The target is a DUF6514 family protein from Angelakisella massiliensis, possibly just one domain of it. Its binding site combines a helical surface, where acidic and hydrophobic side chains lie together, with neighbouring strand and loop residues.

Target sequence: MERSSFYSEIEMDGQLIRCSYRVIEERKGTYGLLCSQEGMEKGELCRLRSVFRNEEAAEAMAEFLAQKQVMPVHIRDVLQDLLP

Starting minibinder, 93 residues: MSYSKEEFKRIFKELLKLLDSAKDFDAILEIFKKIVEIAEELYNSMSSSKEAQYQKYYLRNLFSIFKDTKKPEKLKKAARRIIEVALKAAEAQ

Predicted complex (target, then binder):
């Protein structure tokens, strides 16, 4: 179930790429992210299941990814370097 | 003008050596900047491709994120991975 959504717009090679970063409740008390991009030939998805144990942590990460304009294709790599 | 494939490999190996020996955040950040510059030169030397453009965006994005962490170990981890990805890209040419 979708809880919160954040968005960014990224300009690349003359194209405007719109990205969404959605907080998803996977089960009661576990949260993940569903991130995608639009405005390209094909949308790109990044699904992180049950990564967070509270909604606030998931929202903070989704908001951070949007503020830093991280492309969904790079999210796994960014988190690998940020998280312990 | 850009470097040859073998020159890129040599430069990245030298940068890894410097990175491994650096201890304070500012020194590591300077090495990180150089790594990003060399990786961008590598991607610029490749045929215009979506993958190369995505990698250049990723490099700038990662620098923006990690320069503010003030955590030497995370900056080293990110720098090392940038080099590893760049070397794989150079080999695939």
């Amino acid at each position: 179930m979708e809880r919160s959504s954040f968005y960014s717009e990224i300009e690349m090679d003359g194209q405007l790429i719109r990205c969404s970063y959605r907080v998803i409740e996977e089960r009661k008390g576990t949260y993940g992210l569903l991130c995608s991009q639009e405005g390209m030939e094909k949308g790109e998805l990044c699904r992180l299941r049950s990564v967070f144990r509270n909604e606030e942590a998931a929202e903070a990460m989704a908001e951070f990814l949007a503020q830093k304009q991280v492309m969904p294709v790079h999210i796994r790599d960014v988190l690998q370097d940020l998280l312990p | 003008m850009s470097y040859s494939k073998e020159e890129f490999k040599r430069i990245f190996k030298e940068l890894l050596k410097l990175l491994d020996s650096a201890k304070d955040f500012d020194a590591i950040l300077e090495i990180f900047k150089k790594i990003v510059e060399i990786a961008e030169e590598l991607y610029n030397s490749m045929s215009s491709s979506k993958e190369a453009q995505y990698q250049k965006y990723y490099l700038r994005n990662l620098f923006s994120i990690f320069k503010d962490t003030k955590k030497p170990e995370k900056l080293k981890k990110a720098a090392r991975r940038i080099i590893e990805v760049a070397l794989k890209a150079a080999e695939a040419q």

The binder lays helix 3 across the site, from target I10, M12 and M71 to F64 and L82, while helix 4 faces target D77 and D81. The structures and binding outcomes here all come from computation, and none from measurement. Each trial modifies the baseline, meaning the best design so far.

## Trial 1: R81L

R81L seems to diminish predicted affinity sharply. In the baseline, this helix 4 arginine forms salt bridges with target D77 and D81. Leucine offers those carboxylates neither charge nor hydrogen bonds, a likely reason for the loss, although the variant has no reliable pose to inspect.

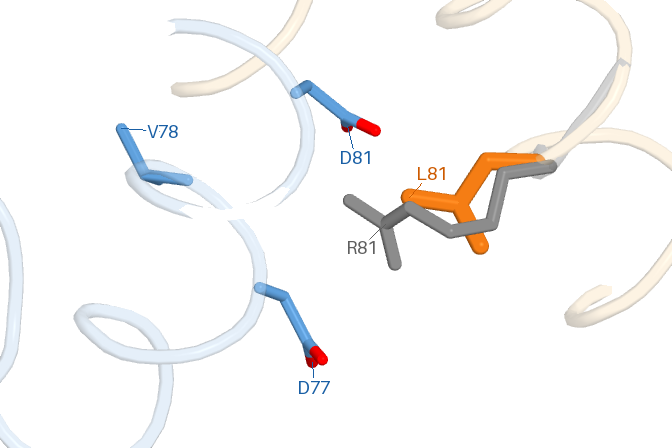
R81L laid onto the earlier pose, with the old side chain gray, the new one orange, and target D77, V78 and D81 blue. Only one of the repeated predictions is pictured each time, with dashes for its possible hydrogen bonds; some don't hold up in repeat predictions, and the text doesn't count them.

## Trial 2: F66N

F66N yields a binder predicted to grip the target far less firmly than the baseline. The phenylalanine, on helix 3, rests against target D81 and L82. A small polar amide probably cannot replace that broad nonpolar surface, and the complex is no longer modelled with confidence.

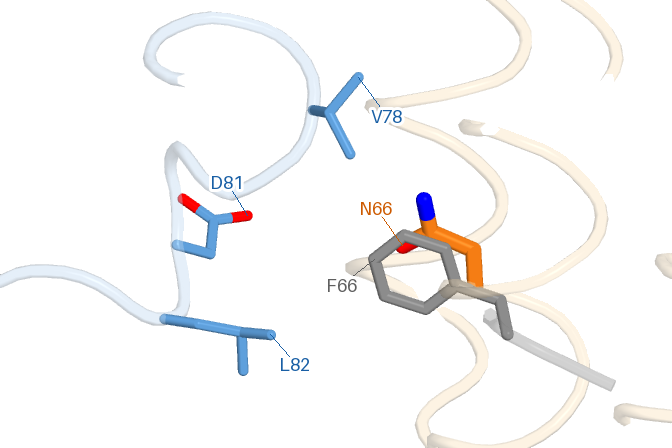
F66N with target V78, D81 and L82.

## Trial 3: Y58H and R81G

The affinity prediction for Y58H with R81G is a steep decline from the baseline. Binder Y58 lies against target H74 and D77, and histidine offers a smaller ring, while glycine removes the salt-bridging side chain altogether. No dependable pose emerges. Trial 1 makes the missing arginine a suspect, but the two effects cannot be separated.

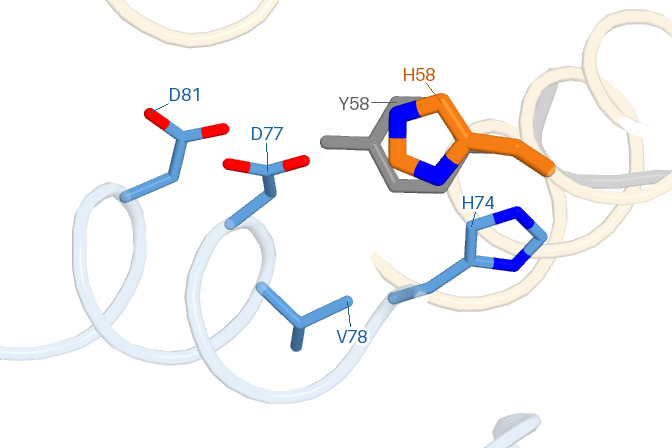
Y58H laid onto the earlier pose, with target H74, D77, V78 and D81.

## Trial 4: Y58R

Y58R appears to leave predicted affinity about intact. The new arginine still leans on target H74 and forms a salt bridge with target D77, while binder R81 loses its own bridge to that aspartate. This looks like one ion pair traded for another, and the baseline keeps its tyrosine.

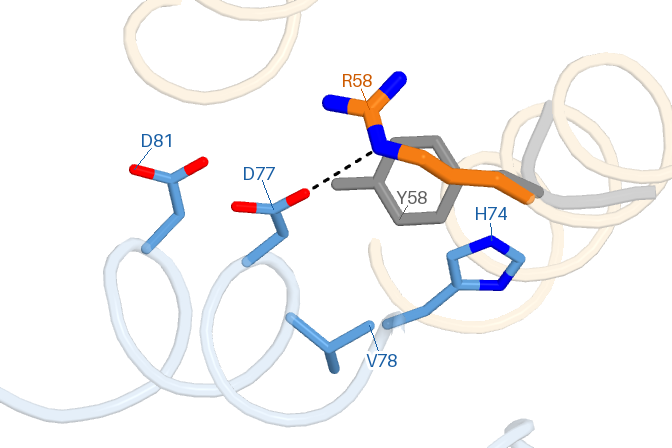
Y58R beside target H74, D77, V78 and D81.

## Trial 5: Y54S and A78Q

Y54S with A78Q gives a binder expected to hold less firmly than the baseline. Serine keeps the backbone hydrogen bond to target H74 and adds another to that residue, but gives up the tyrosine's packing against target M12, M71 and V73. Binder Y57 also loses touch with M12.

On helix 4, Q78 adds a hydrogen bond to target D81, where alanine only packed. Binder K74 and K77 gain polar contacts with D81 too, while losing their bonds to the target backbone at L82 and Q80. The lost hydrophobic cover plausibly outweighs the polar gains, though either substitution could be responsible.

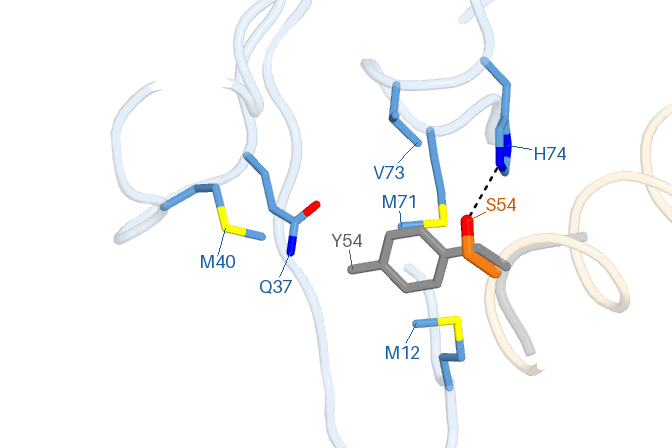
Y54S among target M12, M71, V73 and H74.

## Trial 6: I65Y and F66R

For I65Y with F66R, computed affinity falls far below the baseline. Binder I65 normally meets target F64 and K68, with F66 alongside on target D81 and L82. The variant cannot be placed reliably. Extra bulk at 65, a charge beside the target leucine, or both may disrupt this largely nonpolar patch.

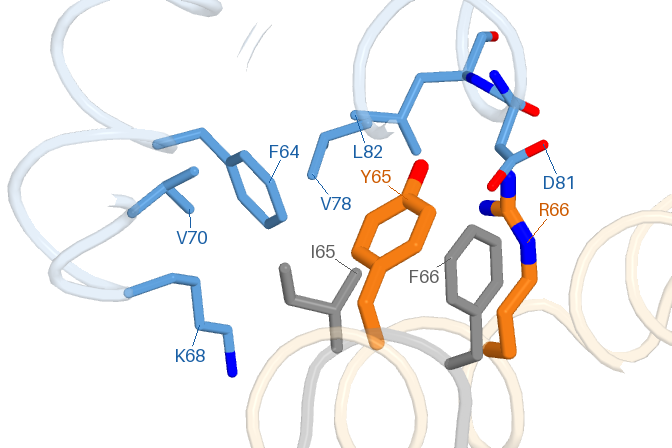
I65Y and F66R with target F64, K68, D81 and L82.

## Trial 7: Y54F and D68Q

Y54F with D68Q seems to weaken predicted binding greatly. Phenylalanine retains the ring that covers target M12, M71 and V73, and binder D68 only grazes target K68, so both changes look mild. The hydroxyl or the negative charge may matter, but with no trustworthy pose, the contacts do not explain so large a loss.

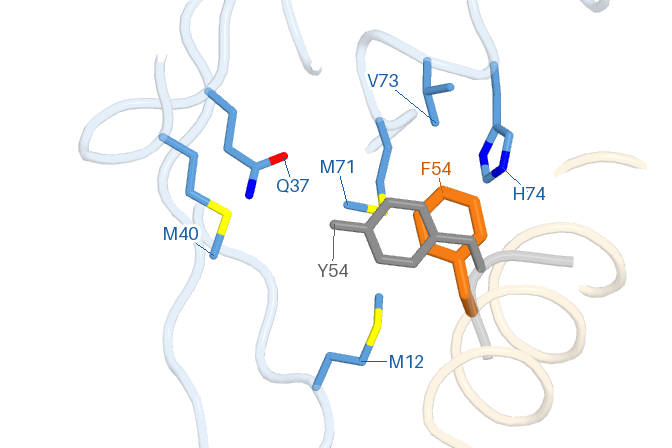
Y54F with target M12, Q37, M71, V73 and H74.

## Trial 8: K74P

K74P produces a binder modelled to grip about as firmly as the baseline. The lysine touches target L82 and hydrogen-bonds to its backbone, whereas proline merely brushes target D81. Those lysine contacts appear dispensable, but with no gain, proline is not carried forward.

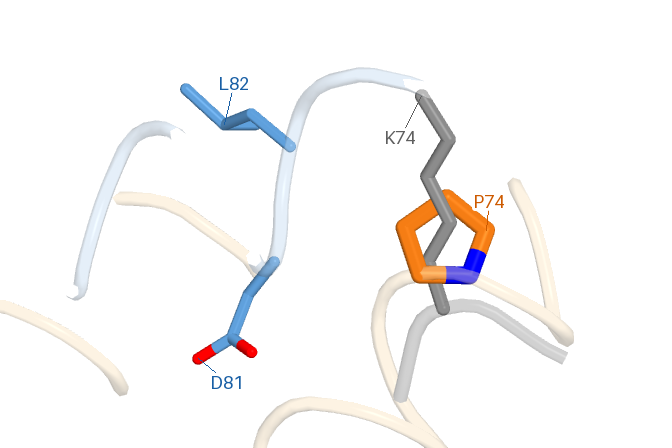
K74P near target D81 and L82.

## Trial 9: D68E

The prediction for D68E shows no real departure from baseline affinity. The longer side chain turns a glancing contact with target K68 into a salt bridge. Ion pairs at an interface's edge often barely repay the cost of shedding water and ordering their side chains, which may apply here. The baseline keeps aspartate.

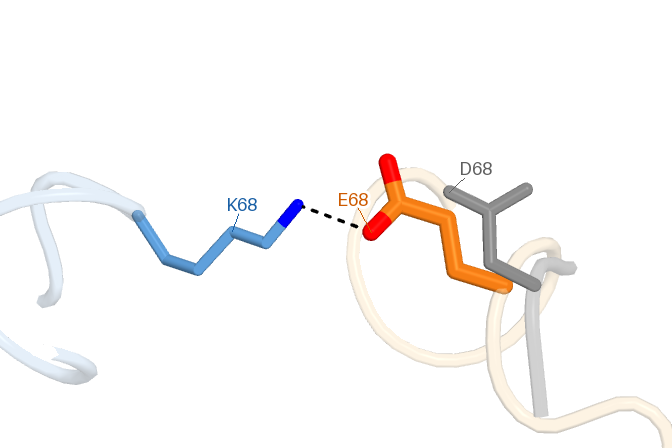
D68E with target K68.

## Trial 10: Y54I and I65L

Y54I with I65L appears to cut computed affinity severely, leaving the binding mode uncertain. Isoleucine replaces the flat ring lying on target M12, M71 and V73, while leucine moves the branch point of the side chain facing target F64 and K68. Both are hydrophobic, so shape or the tyrosine hydroxyl presumably matters, though neither substitution is isolated.

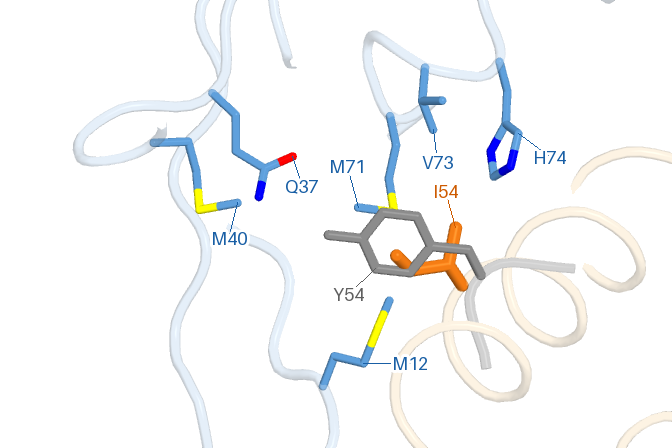
Y54I among target M12, M71, V73 and H74.

## Trial 11: K77Y

K77Y yields a binder predicted to hold less tightly than the baseline. Tyrosine stays against target D81 but loses the lysine's packing on target Q80 and the hydrogen bond to its backbone. Binder K74 gains a bond to the backbone of target L83, apparently too little to compensate.

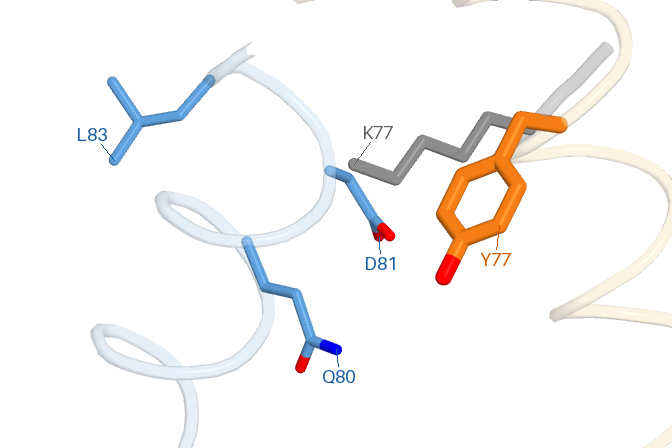
K77Y beside target Q80, D81 and L83.

## Trial 12: D68E and R81Y

For D68E with R81Y, the expected affinity is far below the baseline, and no convincing complex emerges. D68E alone is neutral in trial 9, which points to R81Y. Tyrosine has size and can donate a hydrogen bond, but lacks the charge to pair with target D77 and D81.

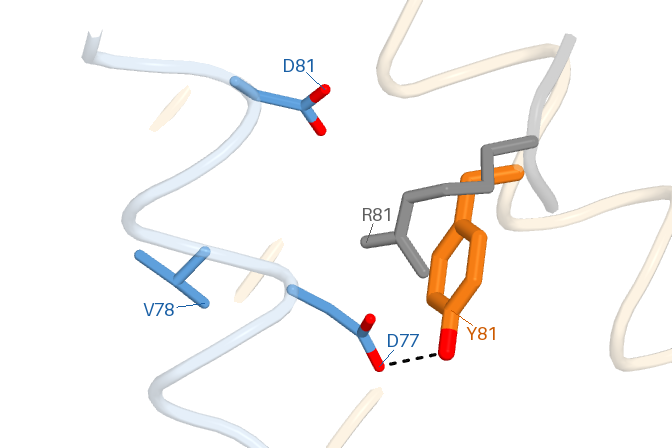
R81Y with target D77, V78 and D81.

## Trial 13: L62M

L62M seems to enhance predicted affinity. Leucine scarcely reaches target D81, whereas the longer, unbranched methionine settles against target V78. Binder Q53 also gains packing on target M12, and binder R81 loses its salt bridge to target D77 while retaining the one to D81. A better hydrophobic fit is the likely benefit, and this design becomes the baseline.

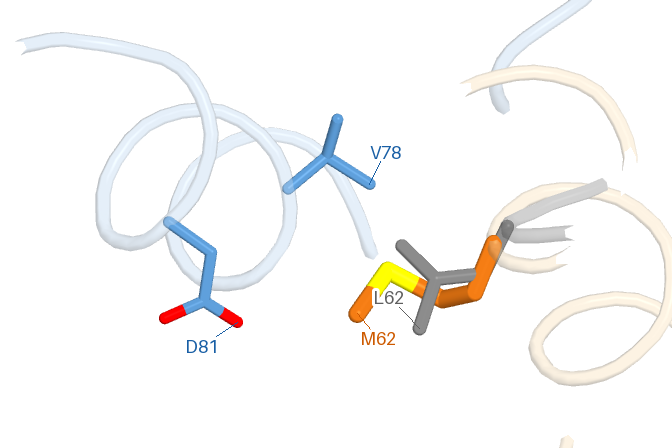
L62M with target V78 and D81.

## Trial 14: I65W and R81M

I65W with R81M gives a binder computed to grip much less firmly than the new baseline. There, binder I65 fits against target F64, K68 and L82, and R81 hydrogen-bonds to target Q80 besides pairing with D81. Tryptophan may crowd its patch, and methionine removes the charge. The resulting pose is unreliable, and the blame cannot be divided.

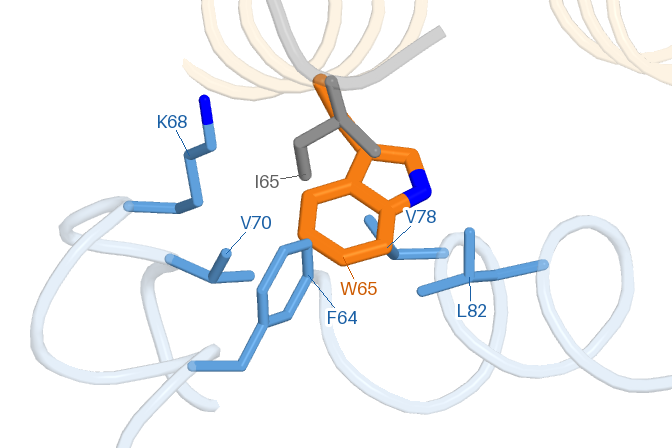
I65W laid onto the earlier pose, with target F64, K68, V70, V78 and L82.

## Trial 15: R81K

The prediction for R81K is a large drop from baseline affinity. Lysine keeps the charge and pairs with target D77, but loses the arginine's contacts with target Q80 and D81. Since the arginine's bridge to D77 disappears without net harm in trials 4 and 13, D81 is probably the partner that counts. Arginine's reach and its broad guanidinium group seem necessary to engage it.

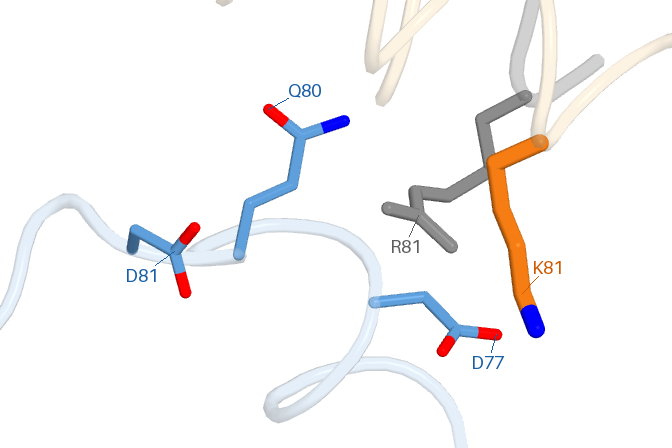
R81K with target D77, Q80 and D81.

## Trial 16: Y57H and N61V

Y57H with N61V appears to strengthen modelled binding. Histidine preserves the tyrosine's packing on target I10, M12 and M71 and its hydrogen bond to the backbone of target Q69. Valine gives up the asparagine's bond to the backbone of target K68 but stays against target V70. A nonpolar neighbour may suit V70 better, or the smaller ring may fit more easily; the contacts do not settle it. Both substitutions join L62M in the baseline.

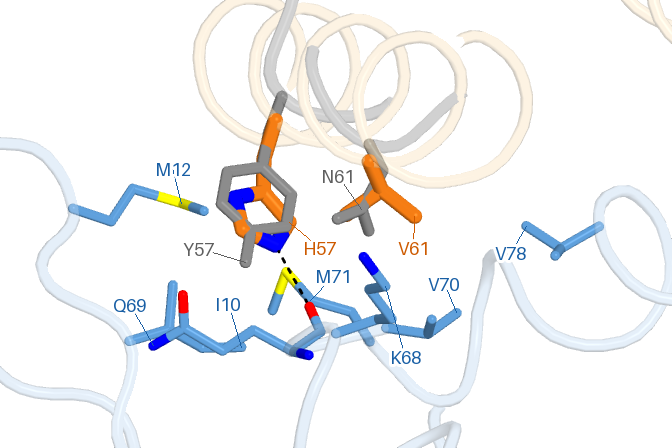
Y57H and N61V with target I10, M12, K68, Q69, V70 and M71.

## Trial 17: S21A

S21A yields a binder expected to hold about as firmly as the baseline. The position is on helix 1, and neither residue makes lasting contact with the target, consistent with so little effect. Serine stays.

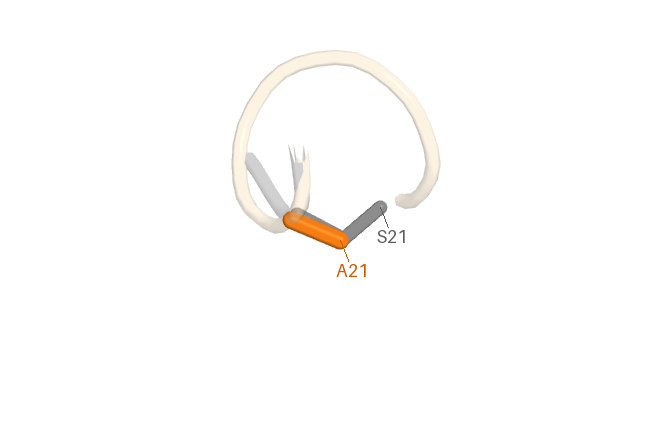
S21A, with no target residue near enough to draw.

## Trial 18: A79S

For A79S, predicted affinity declines from the baseline. Neither residue at this helix 4 position steadily touches the target, yet binder I65 loses its packing on target L82. Serine is more polar and less helix-favoring than alanine, so it may subtly shift the binder's helices. Alanine is retained.

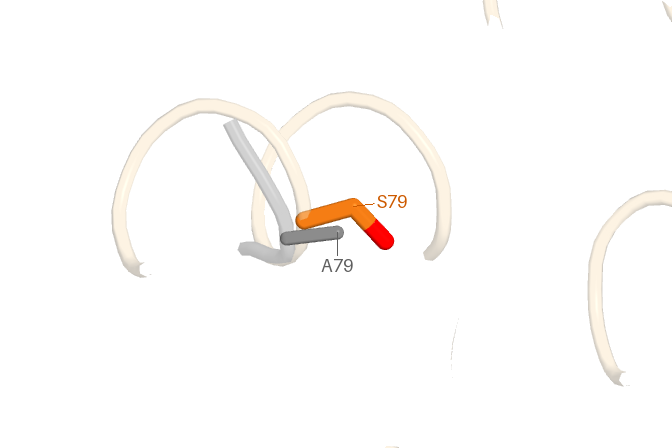
A79S, with no target residue near enough to draw.

## What the target asks of a binder

The best design carries Y57H, N61V and L62M. It is predicted to bind far better than the starting design, with a confidently modelled interface.

Final sequence: MSYSKEEFKRIFKELLKLLDSAKDFDAILEIFKKIVEIAEELYNSMSSSKEAQYQKHYLRVMFSIFKDTKKPEKLKKAARRIIEVALKAAEAQ

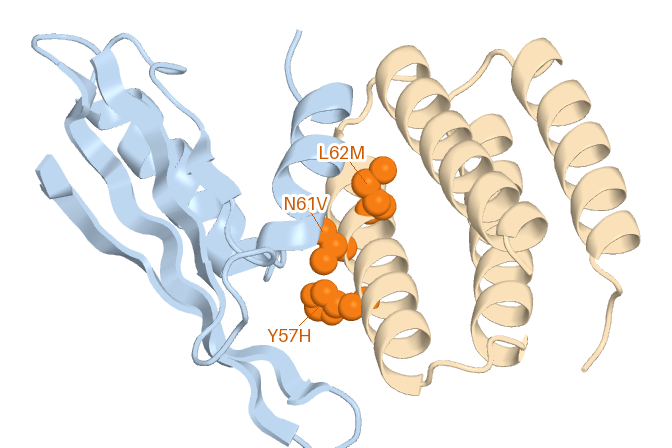
The final complex, with the target pale blue, the binder pale orange, and the side chains from Y57H, N61V and L62M as orange spheres.

Along binder helix 3, the predictions favor a closely fitted, largely nonpolar face. Y54 covers target M12, M71 and V73, and in the final model also hydrogen-bonds to target Q37. Position 57 suits a ring that can bond to the backbone of target Q69, with histidine favored in combination with V61 against target V70. M62 reaches target V78, while I65 and F66 cover the patch around target F64 and L82. Position 58 accepts tyrosine or arginine.

On helix 4, the predictions favor arginine at 81, engaging target D81 and Q80, lysine at 77, bonding to the backbone of target Q80, and alanine at 79, away from the interface. Binder positions 68 and 74 look more forgiving.

They argue against replacing R81, even with lysine, and against making position 66 polar. Y54 and I65 are also best kept, although their replacements are tested only in pairs. Added salt bridges bring no predicted gain in these trials; the favored designs add nonpolar contact or character while preserving the pairing of binder R81 with target D81.